Side-chain preferences of a nanobody designed against a Streptomyces monooxygenase

The target was an antibiotic biosynthesis monooxygenase from Streptomyces, possibly a single domain of the full protein. The site was a mainly helical surface on which charged residues lay among small and hydrophobic ones.

Target sequence: MKVRDGCAEAFERTWRDAAAMTSDYPGALAQTMLRSPDDPLRYTITADWDSRENLAKYQLSEDRKALSATLDQLRESATKSLLDVVAHIGSSTASTTKGTVGT

Starting nanobody (VHH): QVQLVETGGGSVQAGDSLTLSCAASERISSFRIMGWYRQVPGKEREPVAALIGGGGHINYADSVEGRFTISRDNAKNTMYLRMSSLKPEDTAVYYCAALARGSGGRYRFYWGQGTQVTVSS

Computed backbone of the complex, before any changes:
């Protein structure tokens, strides 16, 4: 997605606050916000859910609709994809502090 | 629970002005997002204007930019939408909404009951 010029701080703050709300929904496993090093207004958000059913329940909620409408005012464009997880490989040595420092 | 109450709706003619008010039961300076949405029957609610980033950023829908002004008065716990140069296309139910911390300590969206704005040509 492409964030509007001057909206990056507001976009990140809004998403962080909403991520706490989203993480309380049944089946929400993880969420990640990434920013392109080559374009500071280009972001990628990933969200991991335990099932398509639980994702669909969240997607129909008034909370998600309101959040999406608010984020749309801060972004120029967004694309969405539904992907099945084929493999996930993590490191068991990352500390919470080091593992949460974003790039 | 955060409670939001809209006032100031009514019927006006095209070109007129109206100001909507949204009174909150909690300190609005603690809200992450506070704004106005509107809904035409049979359609989804659409965003109109928002105070974002603790009020440091204001965003308007393209259709209202330059005609509507959002503001707040923290001492009165009230947000305002001043609507000028109103058009028949602005006819809708206007809702105030906020992303705020609820009684469980989690952020949720809270909504007012809505106020009707009708603009005749």
């Amino acid at each position: 997605m492409k964030v509007r010029d001057g909206c990056a701080e507001a976009f990140e703050r809004t998403w962080r606050d909403a991520a706490a709300m989203t993480s309380d929904y049944p089946g929400a496993l993880a969420q990640t916000m990434l920013r392109s090093p080559d374009d500071p207004l280009r972001y990628t958000i990933t969200a991991d859910w335990d099932s398509r059913e639980n994702l669909a329940k969240y997607q129909l909620s008034e909370d998600r609709k309101a959040l999406s409408a608010t984020l749309d005012q801060l972004r120029e464009s967004a694309t969405k994809s539904l992907l099945d997880v084929v493999a996930h490989i993590g490191s068991s040595t990352a500390s919470t502090t080091k593992g949460t420092v974003g790039t | 629970q955060v409670q939001l109450v809209e006032t100031g709706g009514g019927s006006v003619q095209a070109g007129d002005s109206l100001t909507l008010s949204c009174a909150a039961s909690e300190r609005i300076s603690s809200f992450r997002i506070m704004g106005w949405y509107r809904q035409v029957p049979g359609k989804e609610r659409e965003p109109v204007a928002a105070l974002i980033g603790g009020g440091g950023h204001i965003n308007y829908a393209d259709s209202v930019e330059g005609r509507f002004t959002i503001s707040r008065d923290n001492a009165k716990n009230t947000m305002y939408l001043r609507m000028s140069s109103l058009k028949p296309e602005d006819t809708a139910v206007y809702y105030c909404a906020a992303l705020a911390r609820g009684s469980g300590g989690r952020y949720r969206f809270y909504w007012g009951q809505g106020t009707q704005v009708t603009v005749s040509s």

Residues were numbered sequentially along each chain, without an antibody numbering scheme. All structures and outcomes were computed, and none was verified in the laboratory.

In the starting model, the nanobody's R32 and R106 formed salt bridges with target D17 and D24, while its I33, I52 and F109 covered target T14, M21, A66, L67, T70 and L74. Each mutant was compared with the parent sequence, meaning the best design up to that point. All mutations were in the nanobody.

1. With G to D at position 53, in CDR2, computed binding was essentially unchanged. The glycine had only grazed target R13, whereas the aspartate formed a salt bridge with it and lay against A10. The cost of desolvating the charges may have offset their attraction, and the mutation was not retained.

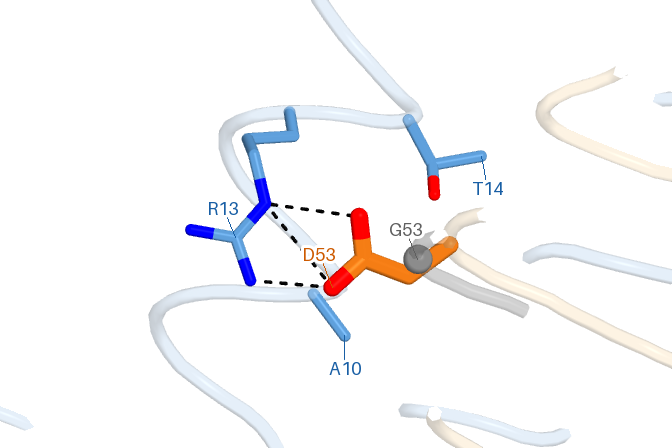
G to D at position 53 near target A10, R13 and T14, with the old side chain gray, the new one orange and target residues blue. Here and below, any dashes link polar atoms that lie close in one sampled model; the discussion ignores those that don't recur across predictions.

2. G to D at position 104, in CDR3, was predicted to improve binding. Neither residue made a lasting contact with the target, but the nanobody's N59, L99 and Y107 gained packing against target L74, M21 and A20, respectively. The effect was probably indirect, perhaps through a less flexible loop. This mutant became the parent sequence.

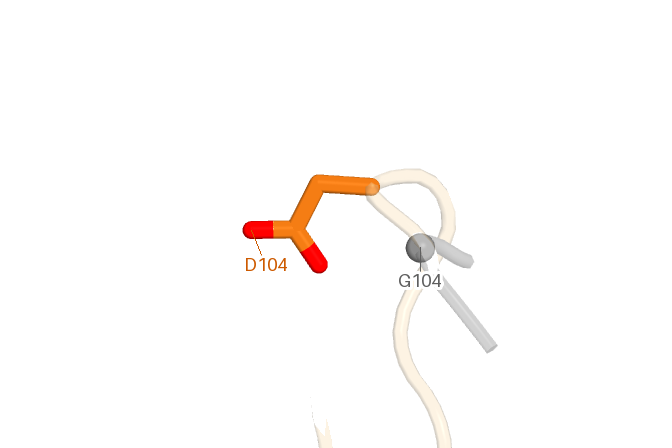
G to D at position 104, with no target residue near enough to draw.

3. A mutant combining G to R at position 56 and H to F at position 57, both in CDR2, outperformed the parent sequence in silico. The histidine had touched target A10 alone, while the phenylalanine spread across E9, A10 and R13, plausibly using the aliphatic parts of the charged side chains. Where the glycine had made no stable contact, R56 brought a like charge close to target R13. The contributions could not be separated, and both mutations were carried forward.

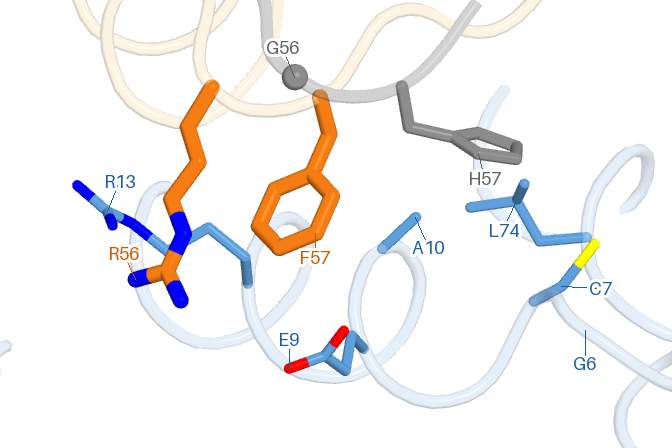
G to R at position 56 and H to F at position 57, near target E9, A10 and R13.

4. Computed binding went down sharply with R to H at position 108, in CDR3. The arginine had only brushed target M21 and D63. The histidine hydrogen-bonded to D63, but the nanobody's I33 lost its packing on target T14. These small changes did not readily explain so large a decline, and the mutant was discarded.

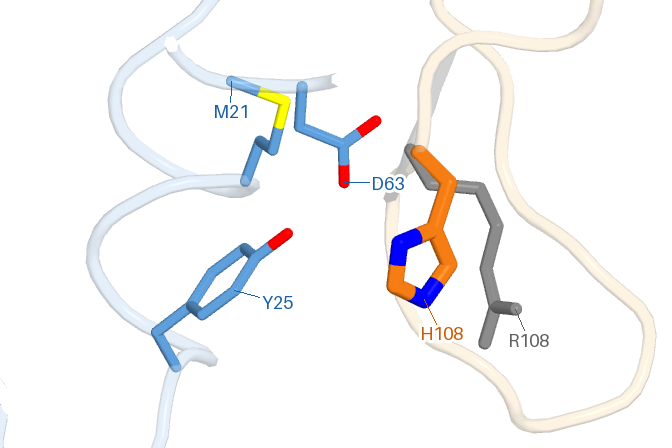
R to H at position 108, near target M21, Y25 and D63.

5. R to F at position 32, in CDR1, was expected to reduce affinity greatly and was not kept. The arginine had rested on target D17 and hydrogen-bonded to its backbone. The phenylalanine, unable to donate that bond, lay on target A10 and R13 instead, and the nanobody's I52 and F57 lost contact with R13. The ring apparently gave up a polar anchor to compete for surface already covered.

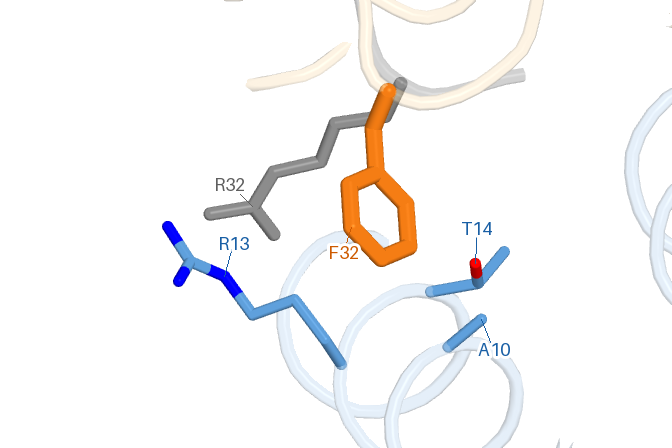
R to F at position 32, with the old binder laid onto the new pose, near target A10, R13 and T14.

6. The mutant with L to F at position 99 and D to G at position 104, both in CDR3, was predicted to bind far worse. L99 had sat against target A18 and M21, while D104 had no lasting contact, and the mutant could not be placed reliably on the target. The ring may have been too bulky, but the earlier gain at position 104 was also undone. Neither mutation was retained.

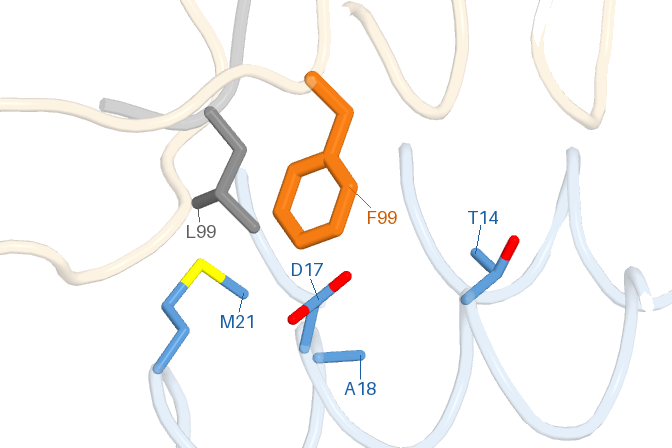
L to F at position 99, near target T14, D17, A18 and M21.

7. Together, I to F at position 33 (CDR1) and I to F at position 52 (CDR2) were predicted to impair binding severely. Residue 33 moved from target T14 and D17 to T70, and residue 52 from R13 and T14 to T14, T70 and L74. The nanobody's R32 and R106 gained salt bridges, but backbone hydrogen bonds to target D17 and Q73 disappeared. The neighboring rings may have crowded the interface, and the parent sequence was kept.

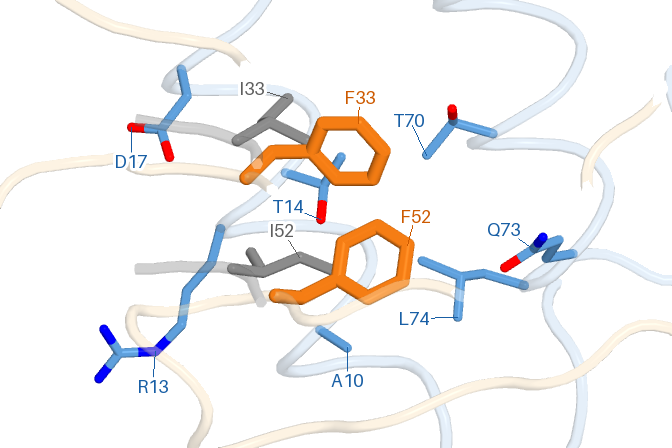
I to F at positions 33 and 52, near target R13, T14, D17, T70 and L74.

8. F to V at position 109, in CDR3, underperformed by a wide margin in silico and was dropped. The phenylalanine had spanned target M21, D63, A66 and L67. Valine preserved the backbone hydrogen bond to D63 and the packing on D63 and L67, but reached neither M21 nor A66. This largely hydrophobic patch seemed to need a big side chain, and new salt bridges elsewhere did not compensate.

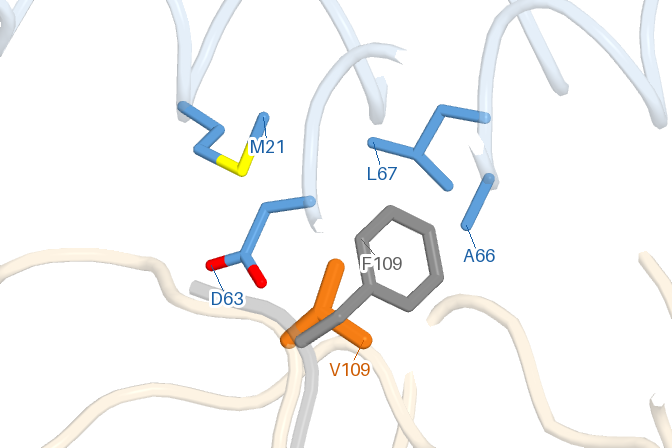
F to V at position 109, near target M21, D63, A66 and L67.

9. Pairing R to N at position 32 (CDR1) with N to S at position 59 (CDR2) sent computed binding steeply down. R32 had engaged target D17, and N59 had leaned on target L74. No dependable pose emerged for the mutant, which was set aside. Both shorter side chains may have fallen short of their partners, though neither was tested alone.

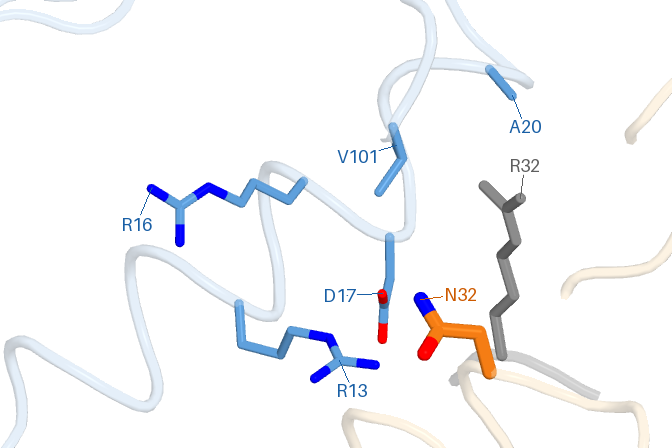
R to N at position 32, with the mutant laid onto the earlier pose, near target R13, R16, D17 and A20.

10. G to Q at position 53, in CDR2, was predicted to bind much worse and was not adopted. In this parent sequence the glycine backbone hydrogen-bonded to target D17, whereas the mutant had no trustworthy pose. Aspartate had been tolerated here in the starting design, so either glutamine suited the position less well or the intervening mutations had left less room.

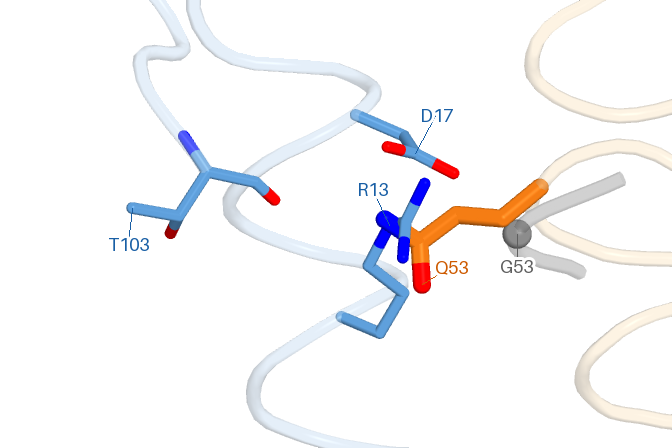
G to Q at position 53, with the mutant laid onto the earlier pose, near target R13 and D17.

11. L to W at position 99 with F to D at position 109, both in CDR3, was expected to reduce affinity drastically. The original residues had flanked target M21, and the mutant's placement was uncertain. Tryptophan may have overfilled the space by target A18, while aspartate would have put a negative charge beside target D63 and the nonpolar L67. The pair was rejected.

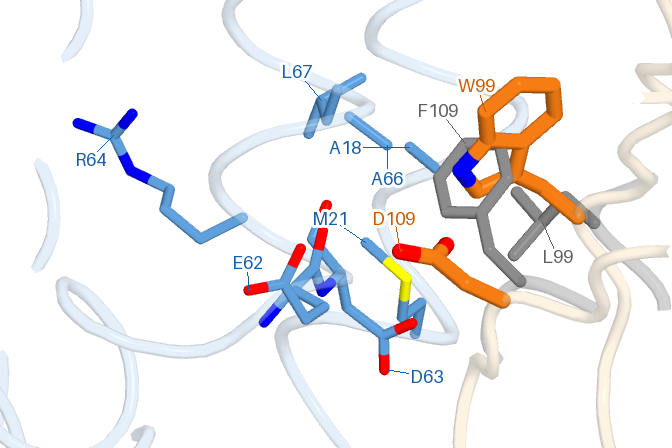
L to W at position 99 and F to D at position 109, laid onto the earlier pose, near target A18, M21, D63 and L67.

12. The CDR3 mutant carrying R to M at position 108 and F to E at position 109 greatly underperformed in silico and was discarded. R108 had skimmed target M21 and D63 and F109 had covered them, but no reliable complex was obtained after mutation. Removing a positive charge and adding a negative one near target E62 and D63 was plausibly unfavorable, as was losing the ring.

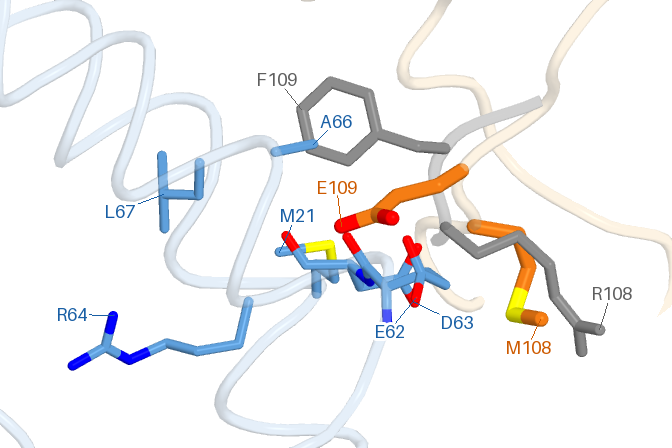
R to M at position 108 and F to E at position 109, laid onto the earlier pose, near target M21, E62, D63 and L67.

13. G to R at position 105, in CDR3, was predicted to impair binding. The glycine had lightly touched target D24, but the arginine formed no salt bridge with it, nor any other persistent contact. The contacts offered little explanation, although the loop may have relied on glycine's flexibility. Glycine was retained.

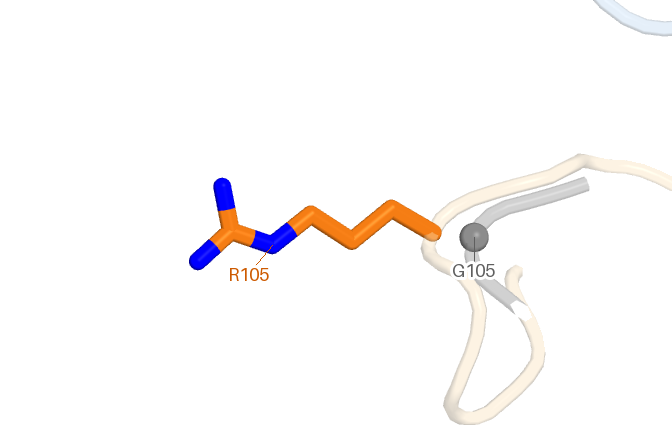
G to R at position 105, with no target residue near enough to draw.

14. With Y to F at position 107 and F to L at position 109, both in CDR3, computed binding went down heavily. Y107 had lain on target A20 and M21, and F109 between M21 and L67. The mutant could not be positioned with confidence and was not kept. The result was consistent with a need for a ring at position 109, but the lost tyrosine hydroxyl could also have mattered.

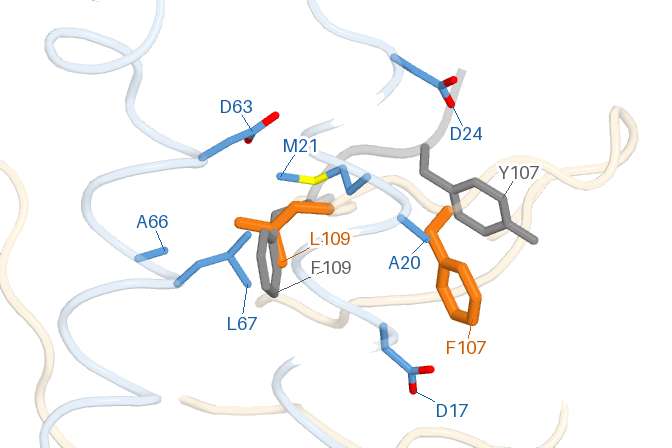
Y to F at position 107 and F to L at position 109, near target A20, M21, D63 and L67.

15. Y to L at position 107, in CDR3, was predicted to bind worse. Leucine contacted target A20 and M21 just as tyrosine had. However, the nanobody's R32 exchanged its hydrogen bond to the target D17 backbone for a salt bridge, I33 left target T14, and L99 shifted from target A18 to D17. The tyrosine, which may have braced these residues, was kept.

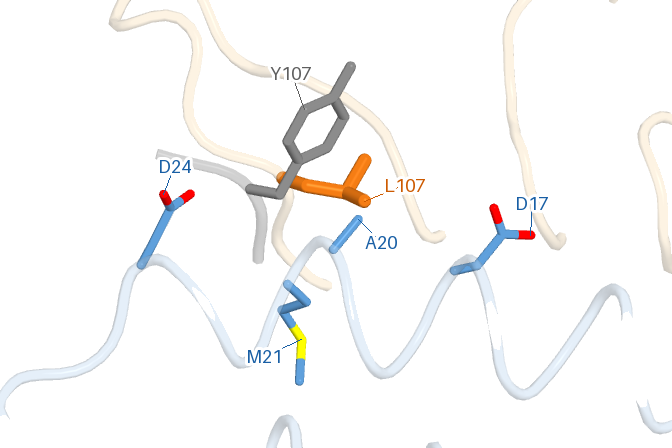
Y to L at position 107, near target D17, A20, M21 and D24.

16. I to L at position 52, in CDR2, was expected to enhance affinity. Isoleucine had lain against target R13 and T14, whereas leucine met target L74. Moving the side-chain branch outward perhaps allowed a better hydrophobic fit, even though the framework residues Y37 and P47 lost hydrogen bonds to target A66 and Q73. This mutant became the parent sequence.

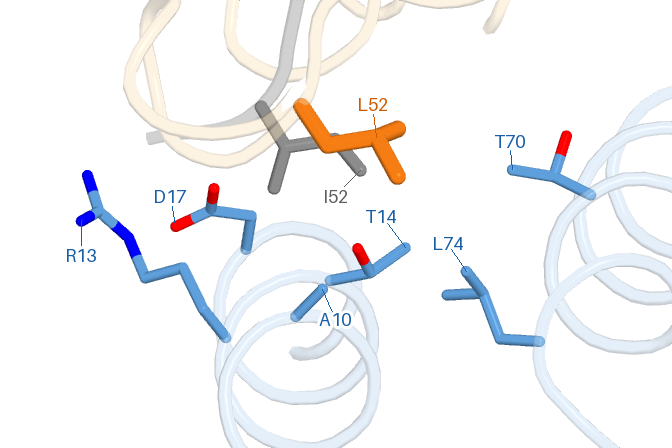
I to L at position 52, near target R13, T14, T70 and L74.

17. G to S at position 54, in CDR2, performed about as well as the parent sequence in silico. Both residues made only glancing contact with target R13 and D17, so the hydroxyl apparently found no useful partner. The mutation was not carried forward.

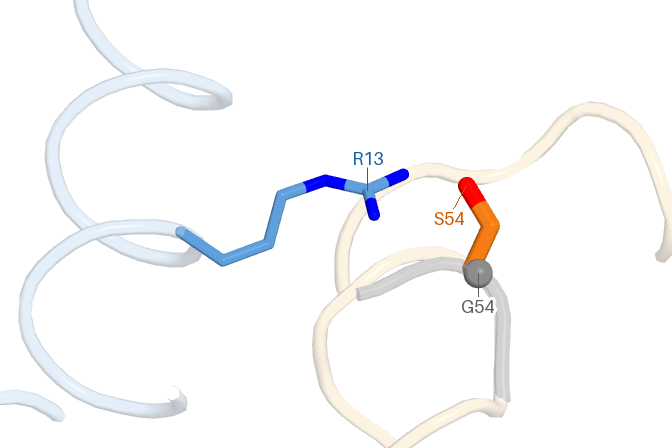
G to S at position 54, near target R13.

18. F to W at position 57 (CDR2) together with R to L at position 108 (CDR3) was predicted to impair binding greatly. The nanobody shifted on the target: residue 57 left E9, A10 and R13 and merely grazed Y25, while residue 108 moved from the edge of M21 and D63 to that of T70. A salt bridge between the nanobody's R56 and target E9 was also lost. Either mutation could have caused the shift, and neither was kept.

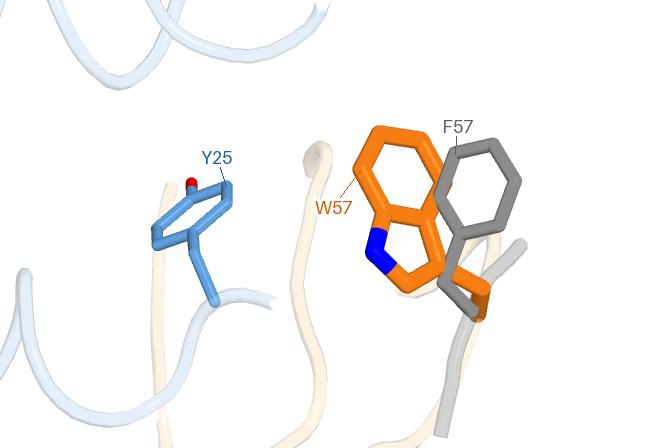
F to W at position 57, with the old binder laid onto the new pose, near target Y25.

19. Computed binding went down for G to V at position 54 combined with N to E at position 59, both in CDR2. Residue 54 still skimmed target R13 and D17, and residue 59 still rested on target L74, so the contacts did not account for the decline. Valine may have strained the loop, or glutamate may have been ill suited to a nonpolar neighbor. The parent sequence stood.

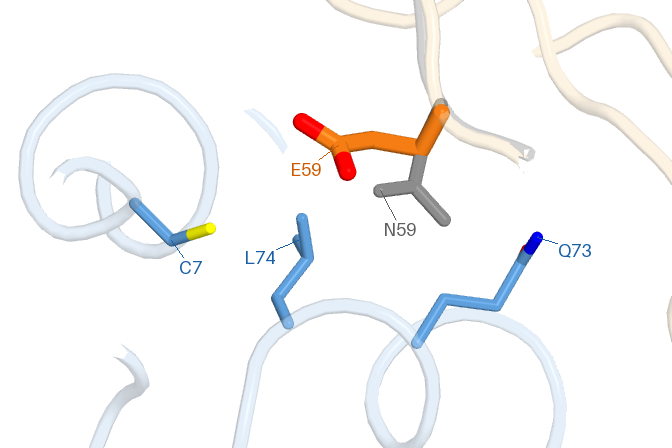
N to E at position 59, near target C7, Q73 and L74.

The best design overall was mutant 16, which carried I to L at position 52, G to R at position 56, H to F at position 57 and G to D at position 104. It far outperformed the starting nanobody in silico, and its interface was modelled with confidence.

Final sequence: QVQLVETGGGSVQAGDSLTLSCAASERISSFRIMGWYRQVPGKEREPVAALLGGGRFINYADSVEGRFTISRDNAKNTMYLRMSSLKPEDTAVYYCAALARGSDGRYRFYWGQGTQVTVSS

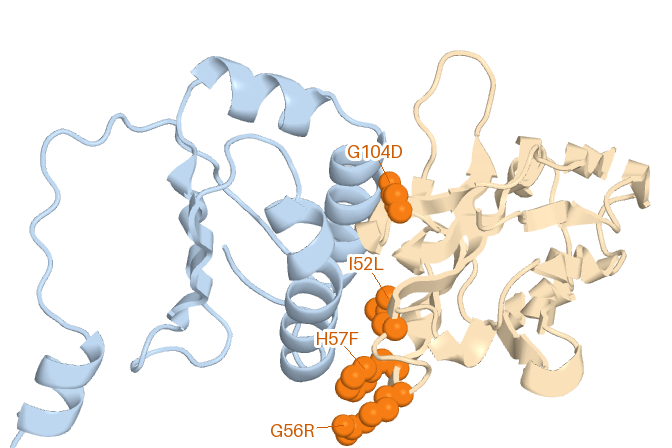
The final complex, with the target pale blue, the nanobody pale orange and the side chains that differ from the start as orange spheres.

The predictions favored hydrophobic cover of the target's M21, A66 and L67 patch, with the nanobody's F109 at its center, L99 and Y107 around M21, and the framework W111 on A66. They favored leucine at position 52 against target L74 and, as a pair, R56 and F57 over target E9, A10 and R13, with I33 resting on target T14. Arginines at positions 32 and 106 engaged target D17 and D24. The nanobody's R108, G105 and D104 were also preferred despite making little or no contact.

The predictions argued against a smaller side chain at position 109, phenylalanine at 32, glutamine at 53 and leucine at 107. Acids at 109 and larger rings at 33, 52, 57 and 99 also fared poorly, but only in combined mutants. A new salt bridge or hydrogen bond was not in itself enough to raise computed binding, which seemed to depend more on side chains sized to the target's helical surface.